Biochemist: The target is a DJ-1/PfpI family protein from Bradyrhizobium.

Target sequence: MKIGIPVYDGVDMLDVAGPFEMFDWAGFDVEIVAAKPGMKRFRNRGFPFEVAKSFAECAQYDAVWIPGGDRAALTEIINDPHRTYFHFLTKQAPGAKYMCSVCEGAMLFASSGLLDGYFATTHWPSWSASRRSFRR

Starting nanobody: QVQLAESGGGLVQPGGSLRLSCSASGGSFDFLLVGWYRQAPGKQRELVASILDMGIGLTNYADSVKGRFTISRDNVEKRVYLEMNNLKPEDTAVYYCNARSFSSNYWGQGTQVTVSS

Folding the sequences together gives this model.
Amino acid sequence: MKIGIPVYDGVDMLDVAGPFEMFDWAGFDVEIVAAKPGMKRFRNRGFPFEVAKSFAECAQYDAVWIPGGDRAALTEIINDPHRTYFHFLTKQAPGAKYMCSVCEGAMLFASSGLLDGYFATTHWPSWSASRRSFRR
Amino acid sequence: QVQLAESGGGLVQPGGSLRLSCSASGGSFDFLLVGWYRQAPGKQRELVASILDMGIGLTNYADSVKGRFTISRDNVEKRVYLEMNNLKPEDTAVYYCNARSFSSNYWGQGTQVTVSS
Repeated sequence: MKIGIPVYDGVDMLDVAGPFEMFDWAGFDVEIVAAKPGMKRFRNRGFPFEVAKSFAECAQYDAVWIPGGDRAALTEIINDPHRTYFHFLTKQAPGAKYMCSVCEGAMLFASSGLLDGYFATTHWPSWSASRRSFRR
Repeated sequence: QVQLAESGGGLVQPGGSLRLSCSASGGSFDFLLVGWYRQAPGKQRELVASILDMGIGLTNYADSVKGRFTISRDNVEKRVYLEMNNLKPEDTAVYYCNARSFSSNYWGQGTQVTVSS
């Protein structure tokens, strides 16, 4: 199973690092991807990290894990006239078994228009999952 | 702390079946990740199957066991199971139970599974 975590500037560290470690320990192939490659910064303290793979370069994931982040970062994504983050989600959803969100990532999932027709659950640390994929 | 104990190993002919059980004692059983690993003599320990519980239950299987093995978890009884069907000589190994969270990682002592004529 291949899992994509689409990150952005101002993303929450725990919403990325926690799931990443758990997916890796479980034996899944997990990737961090972003609209553009390069340096990003976690929310709050501005802890930098580098992303090597872009949305344009990634393959089809079996699951997409949508992390939360800074209110300013979420607002920028939601108001993006190019809707780059949401085009990635829309492109991935037909082939993904799971579209999941964590914390404020639920706002990004909801703003994509994909949430209609999905069952969502919120658990620790406030993520949600959908069982109603576009195939079943 | 939590202690894990495996049972259900043994000698079986090719094509046979076994059910491994892992019991937990001495603490809570709220692990995010449980799984089975195996190690044949002279080989690295490898993941056989895992259950990741992050609001949804995600299972993973090694390609060599897909369709033959089934992992399951019982949080009430504090157990992890591995149903092994259509066993092959290459499944011969010591099988280990594992339970993890961010701050903890527990292993059982292992149970021998031998598939031979």

Structural biologist: The structures and binding outcomes here are all computer predictions, not measurements.

Biochemist: Numbering each chain sequentially, the nanobody's Leu32 in CDR1 rests against the target's Met22. Is L32R likely to harm binding?

Structural biologist: No, it is predicted to help, and it becomes the working design. Arg32 still lies against Met22. Its long hydrocarbon stem can plausibly stand in for leucine, though the contacts don't explain the gain.

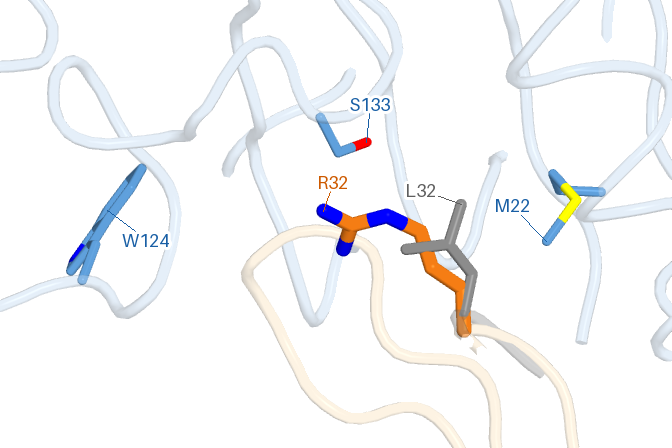
L32R near target Met22, Trp124 and Ser133, with the old side chain gray, the new one orange and target residues blue. Each close-up shows one of several predicted models, with close polar atoms joined by dashes; the discussion ignores those that don't recur across predictions.

Biochemist: Gly55 in CDR2 makes no consistent contact. If G55T were built, would it beat the working design?

Structural biologist: Probably not; it is predicted to fall short. Threonine only grazes the target's Thr121 and Thr122. A branched side chain may restrict the loop while offering little in return.

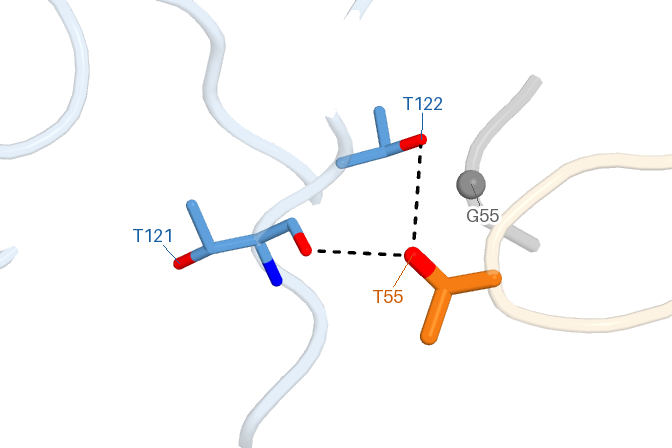
G55T near target Thr121 and Thr122, with the old binder overlaid on the new pose.

Biochemist: Leu52 in CDR2 nestles among the target's Met22, Phe23, Ala26 and Phe28. Could L52E boost affinity?

Structural biologist: No, predicted binding falls sharply, and no reliable binding arrangement emerges. That patch is hydrophobic, so a carboxylate would presumably give up its water without finding a partner.

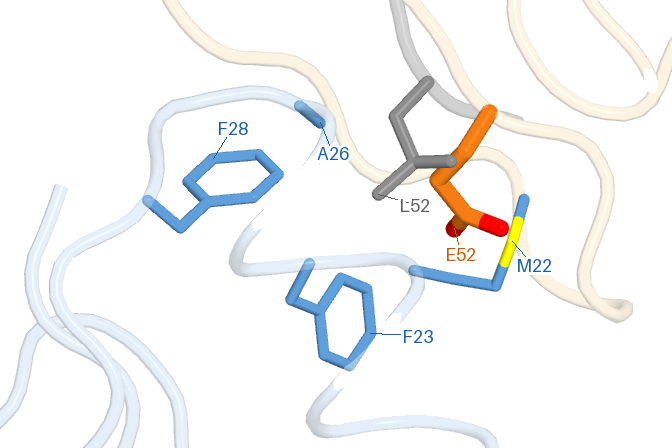
L52E with target Met22, Phe23, Ala26 and Phe28.

Biochemist: Arg100 in CDR3 lies against the target's Trp25. R100I: good idea or bad for binding?

Structural biologist: Bad, with a steep predicted drop and no trustworthy placement on the target. Arginine's flat, positive tip can interact favorably with a tryptophan ring, and isoleucine may be unable to replace that.

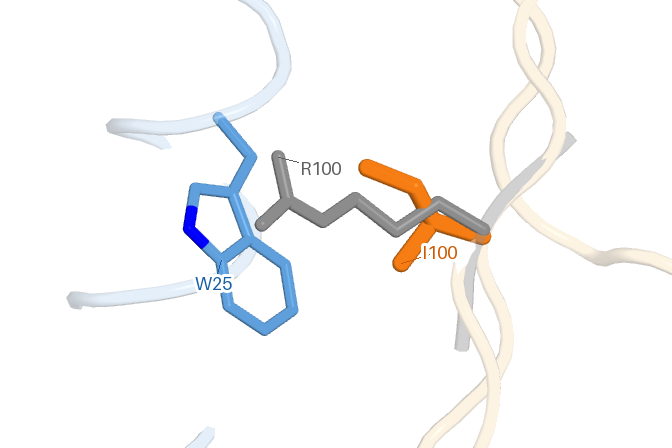
R100I by target Trp25, with the variant overlaid on the earlier pose.

Biochemist: Ser50 in CDR2 touches the target's Ala26 and hydrogen-bonds to its backbone. Would skipping S50N mean missing a better binder?

Structural biologist: No, predicted binding is about the same, so serine stays. The nanobody shifts, and Asn50 only brushes target Ala26 and Phe28, without that bond. New hydrogen bonds may compensate, from the nanobody's Thr59 to target Lys97 and from its Asn60 to the backbone of target Met1.

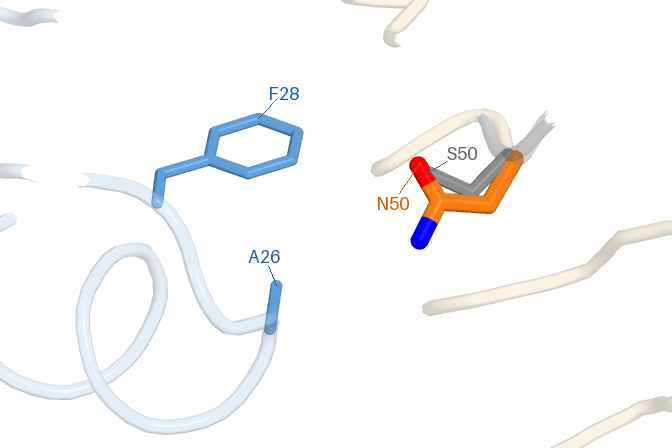
S50N near target Ala26 and Phe28, with the old binder overlaid on the new pose.

Biochemist: Phe102 in CDR3 contacts the target's Gly18, Met22 and Trp25. Is F102I likely to be harmful?

Structural biologist: No, likely neutral, and it isn't adopted. The nanobody repositions, with isoleucine against target Met22 and Trp127. A hydrophobic side chain seems sufficient here, even without a ring.

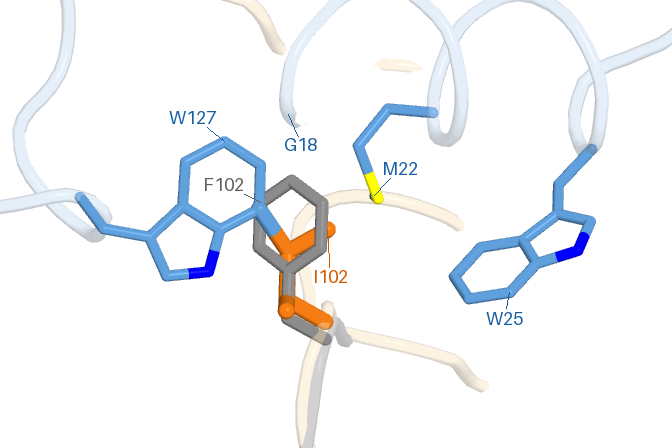
F102I with target Gly18, Met22, Trp25 and Trp127, the old binder overlaid on the new pose.

Biochemist: Back to Arg100, against the target's Trp25. Would an R100M variant outdo the working design?

Structural biologist: It is predicted to fall far short, with no dependable pose. Methionine is long and flexible, so those properties alone apparently can't replace arginine's charged tip.

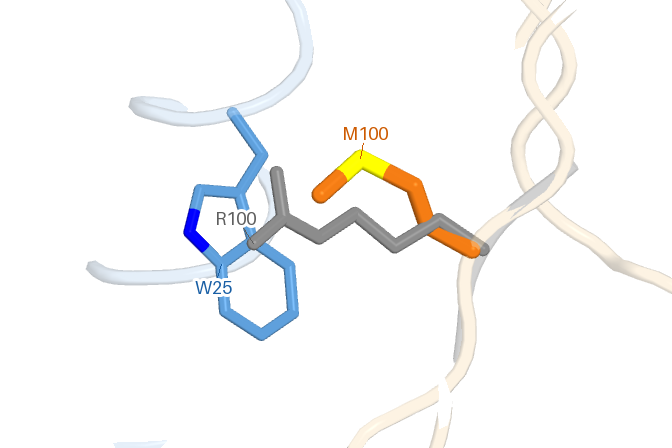
R100M by target Trp25, with the variant overlaid on the earlier pose.

Biochemist: Leu58 in CDR2 touches the target's Met1, Phe23, Phe28 and Tyr98, while Arg100 meets its Trp25. Could L58F with R100L strengthen binding?

Structural biologist: No, the pair is predicted to weaken it greatly. Phe58 reaches target Met1, Ile3, Phe23, Phe28, Trp65 and Cys100, and Leu100 still meets Trp25, but the nanobody's Ser50 loses its hydrogen bond. The other substitutions at 100 make R100L the suspect, though this variant can't separate the two.

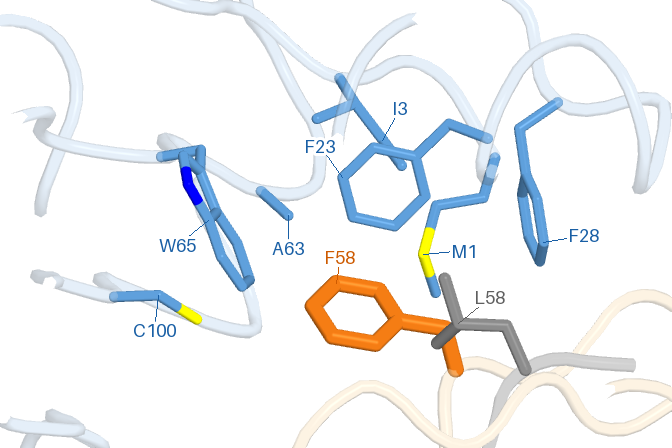
L58F with target Met1, Ile3, Phe23, Phe28, Ala63, Trp65 and Cys100.

Biochemist: Met54 in CDR2 lies against the target's Pro19, Met22, Phe23 and Trp65, and Gly55 has no steady partner. M54I plus G55A: good idea or bad?

Structural biologist: Bad; predicted binding drops. In a shifted pose, Ile54 keeps Phe23 and Trp65 and forms a backbone-to-backbone hydrogen bond with target Ala129, which Ala55 also touches. The nanobody's Ile56 and Leu58 lose contact with target Cys100 and Phe23, respectively. The loop may sit less well, but either mutation could be responsible.

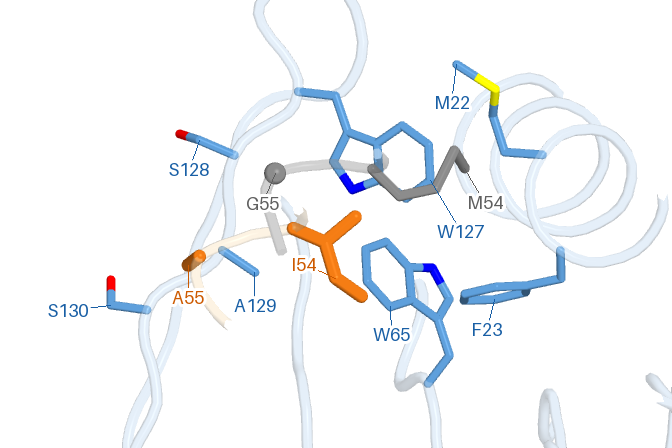
M54I and G55A with target Met22, Phe23, Trp65, Trp127 and Ala129.

Biochemist: Gly57 in CDR2 grazes the target's Tyr98, and Ser101 in CDR3 grazes its Trp25. If I pass over G57F with S101Y, do I miss a better binder?

Structural biologist: No, predicted binding declines steeply. Phe57 still only skims Tyr98, Tyr101 finds no steady partner, and the nanobody's Ile56, Leu58 and Phe102 all lose contacts. The added bulk may disturb the loops, though I can't assign that to one ring.

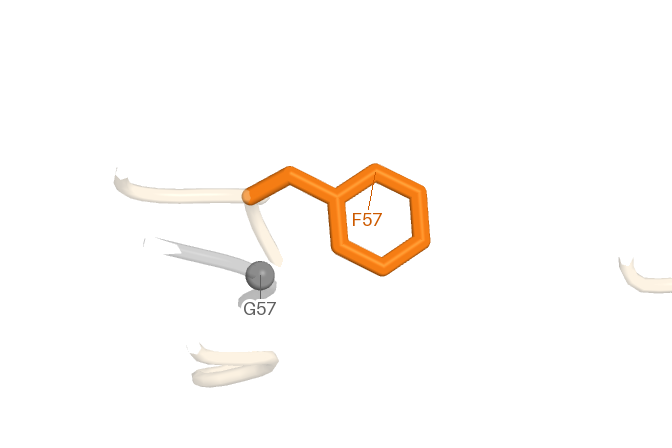
G57F, with no target residue close enough to draw.

Biochemist: Is M54I alone likely to hurt, given methionine's contacts with target Pro19, Met22, Phe23 and Trp65?

Structural biologist: No, it is predicted to be neutral, and methionine stays. The pose shifts and isoleucine settles against target Trp124, perhaps trading one hydrophobic contact for another. That points to G55A, or the combination, as the earlier pair's problem.

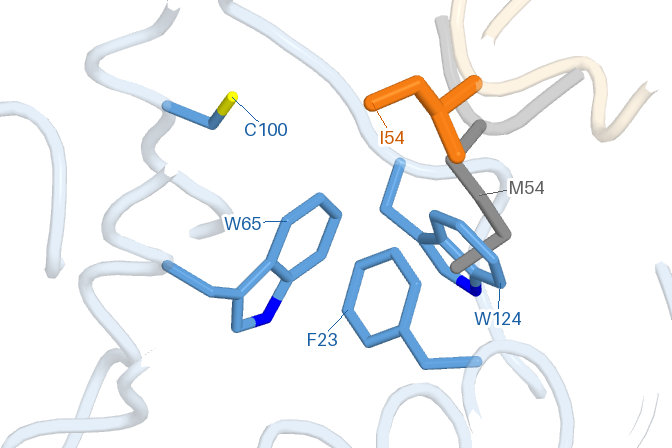
M54I with target Phe23, Trp65, Cys100 and Trp124, the old binder overlaid on the new pose.

Biochemist: Leu58 sits against the target's Met1, Phe23, Phe28 and Tyr98. Would L58W beat the working design?

Structural biologist: Most likely, yes, and it joins L32R in the working design. Tryptophan keeps those partners and adds target Ile3, Ala63 and Cys100. Its broad ring probably fills this hydrophobic pocket more fully, outweighing contacts lost by the nanobody's Met54 and Ile56.

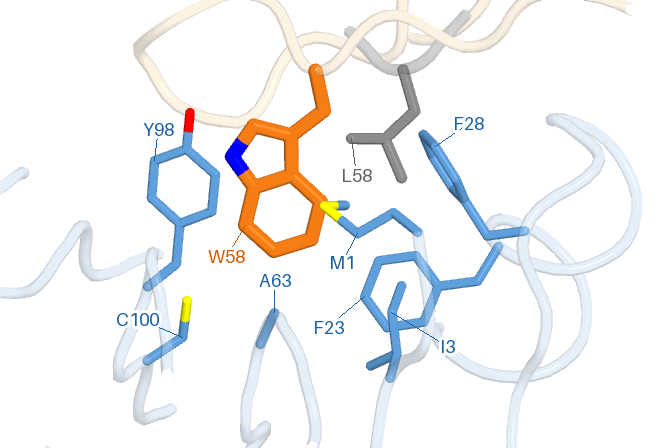
L58W with target Met1, Ile3, Phe23, Phe28, Ala63, Tyr98 and Cys100.

Biochemist: Could R100E raise affinity, reversing the charge that faces the target's Trp25?

Structural biologist: No, a large loss is predicted. Glutamate touches Trp25 and even hydrogen-bonds to it, but the nanobody shifts and its Ser50 lets go of target Ala26. A new hydrogen bond apparently can't replace a positive group beside that ring.

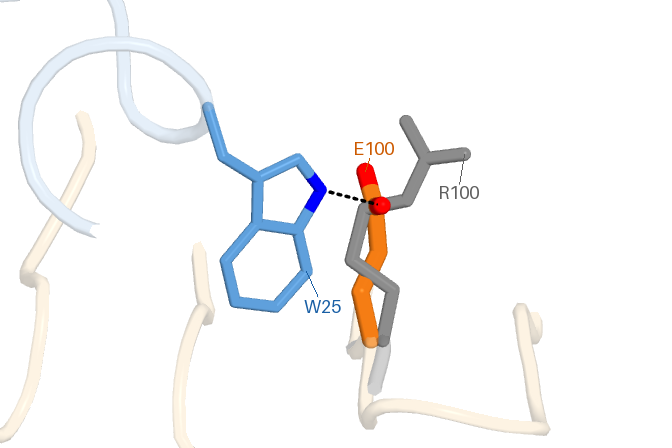
R100E by target Trp25, with the old binder overlaid on the new pose.

Biochemist: Ser101 makes only glancing contact with the target's Trp25. Is S101R a good idea?

Structural biologist: No, binding is expected to drop. Arginine merely brushes target Met22 and Trp25, so the contacts don't explain the loss. Extra bulk or another positive charge beside the nanobody's Arg100 might be unfavorable.

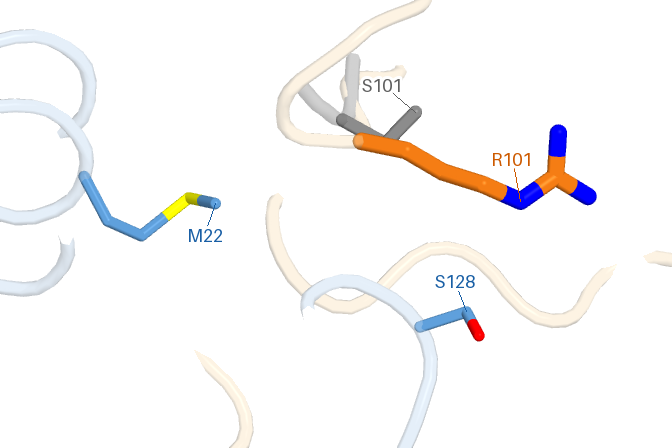
S101R near target Met22 and Ser128.

Biochemist: Ile56 in CDR2 leans on the target's Tyr98. I'm tempted to leave out I56P. Would I miss an improvement?

Structural biologist: No, predicted binding is about level, so isoleucine remains. Proline also rests on Tyr98, suggesting that a compact nonpolar contact is enough and the loop tolerates the constraint.

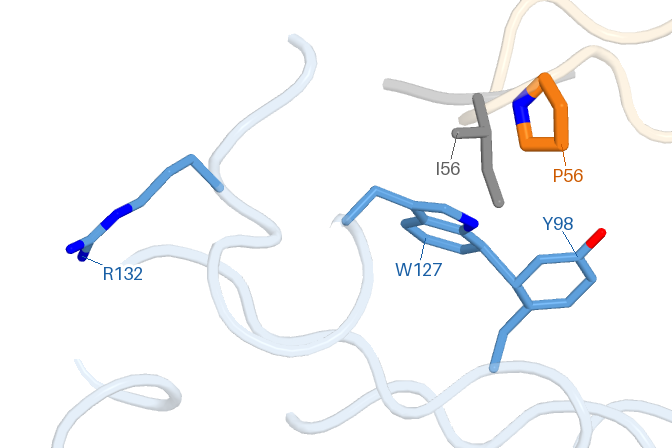
I56P with target Tyr98, Trp127 and Arg132.

Biochemist: Ser101 skims the target's Trp25, while Phe102 now meets its Gly18, Met22, Trp25, Trp124 and Trp127. Is S101D with F102L likely to be harmful?

Structural biologist: No, likely beneficial, and both enter the working design. Asp101 just brushes Met22 and Trp25, Leu102 keeps only Gly18 and Met22, and the backbone of the nanobody's Met54 gains a hydrogen bond to target Ser133. That bond or the added negative charge might help, but neither mutation can be credited alone.

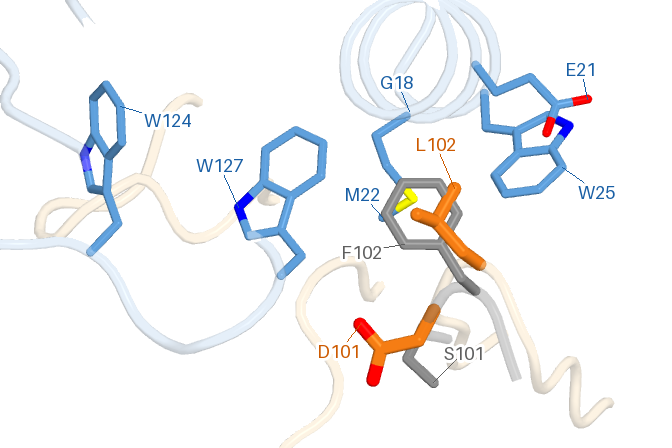
S101D and F102L with target Gly18, Glu21, Met22, Trp25, Trp124 and Trp127.

Biochemist: Ser28 in CDR1 has no lasting target contact. Would S28T outperform the working design?

Structural biologist: Probably not; they're predicted to be even, and serine stays. Threonine finds no partner either. The bond from the nanobody's Met54 to target Ser133 disappears, which suggests it isn't decisive.

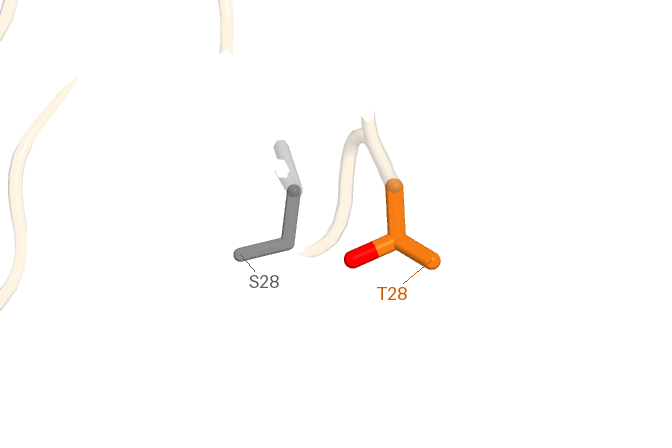
S28T, with no target residue close enough to draw.

Biochemist: Met54 now touches the target's Phe23, Trp65 and Trp124, with that backbone bond to Ser133. Could M54V boost binding?

Structural biologist: No, it likely reduces it. Valine contacts target Trp127 and Arg131 instead, and the nanobody's Ile56 loses target Tyr98. Since isoleucine is tolerated in an earlier background, valine may simply offer too little hydrophobic surface.

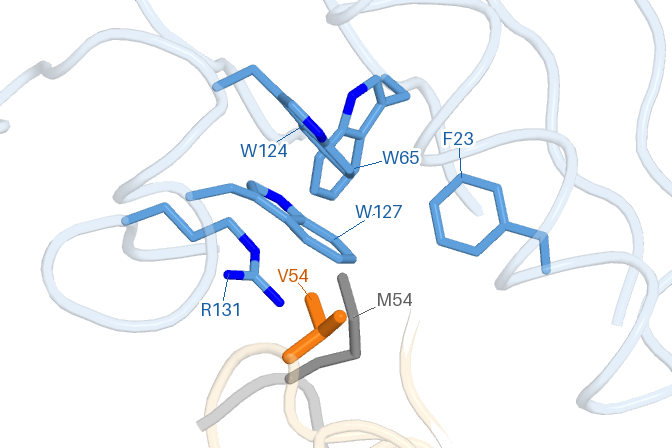
M54V with target Phe23, Trp65, Trp124, Trp127 and Arg131.

Biochemist: Which design comes out best overall?

Structural biologist: The one carrying L32R, L58W, S101D and F102L. It is predicted to bind far better than the starting nanobody, with moderate confidence in the modelled interface.

Its sequence: QVQLAESGGGLVQPGGSLRLSCSASGGSFDFRLVGWYRQAPGKQRELVASILDMGIGWTNYADSVKGRFTISRDNVEKRVYLEMNNLKPEDTAVYYCNARDLSSNYWGQGTQVTVSS

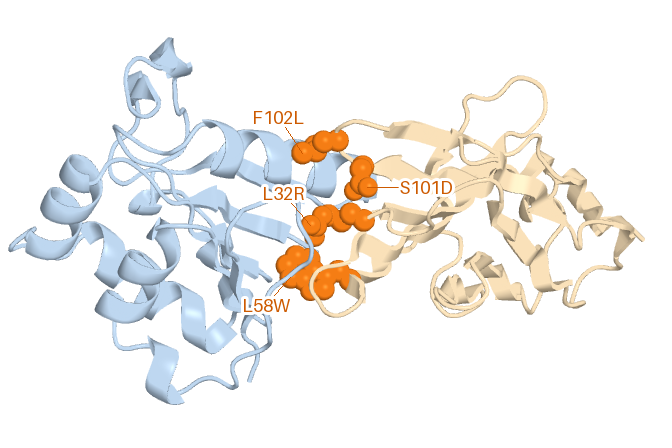
The final complex, with the target pale blue, the binder pale orange and side chains that differ from the start as orange spheres.

Biochemist: So what does this target want from a binder?

Structural biologist: The predictions favor hydrophobic CDR2 side chains against the target's nonpolar patch: Leu52 on Met22, Phe23, Ala26 and Phe28, tryptophan at 58 in the pocket lined by Ile3, Phe28 and Tyr98, methionine or isoleucine at 54, and isoleucine or proline at 56. The nanobody's Ser50 and framework Asn60 add hydrogen bonds to the target backbone around Ala26.

They also favor arginine at 100 against target Trp25, with the nanobody's Leu33 on the same ring. Target Met22 suits arginine at 32, despite the like charge of target Arg131 nearby, and a hydrophobic residue at 102, where leucine is favored together with Asp101.

They argue against replacing Arg100, putting a negative charge at 52, shrinking 54 to valine, enlarging Gly55, placing arginine at 101, or adding rings at 57 and 101 together.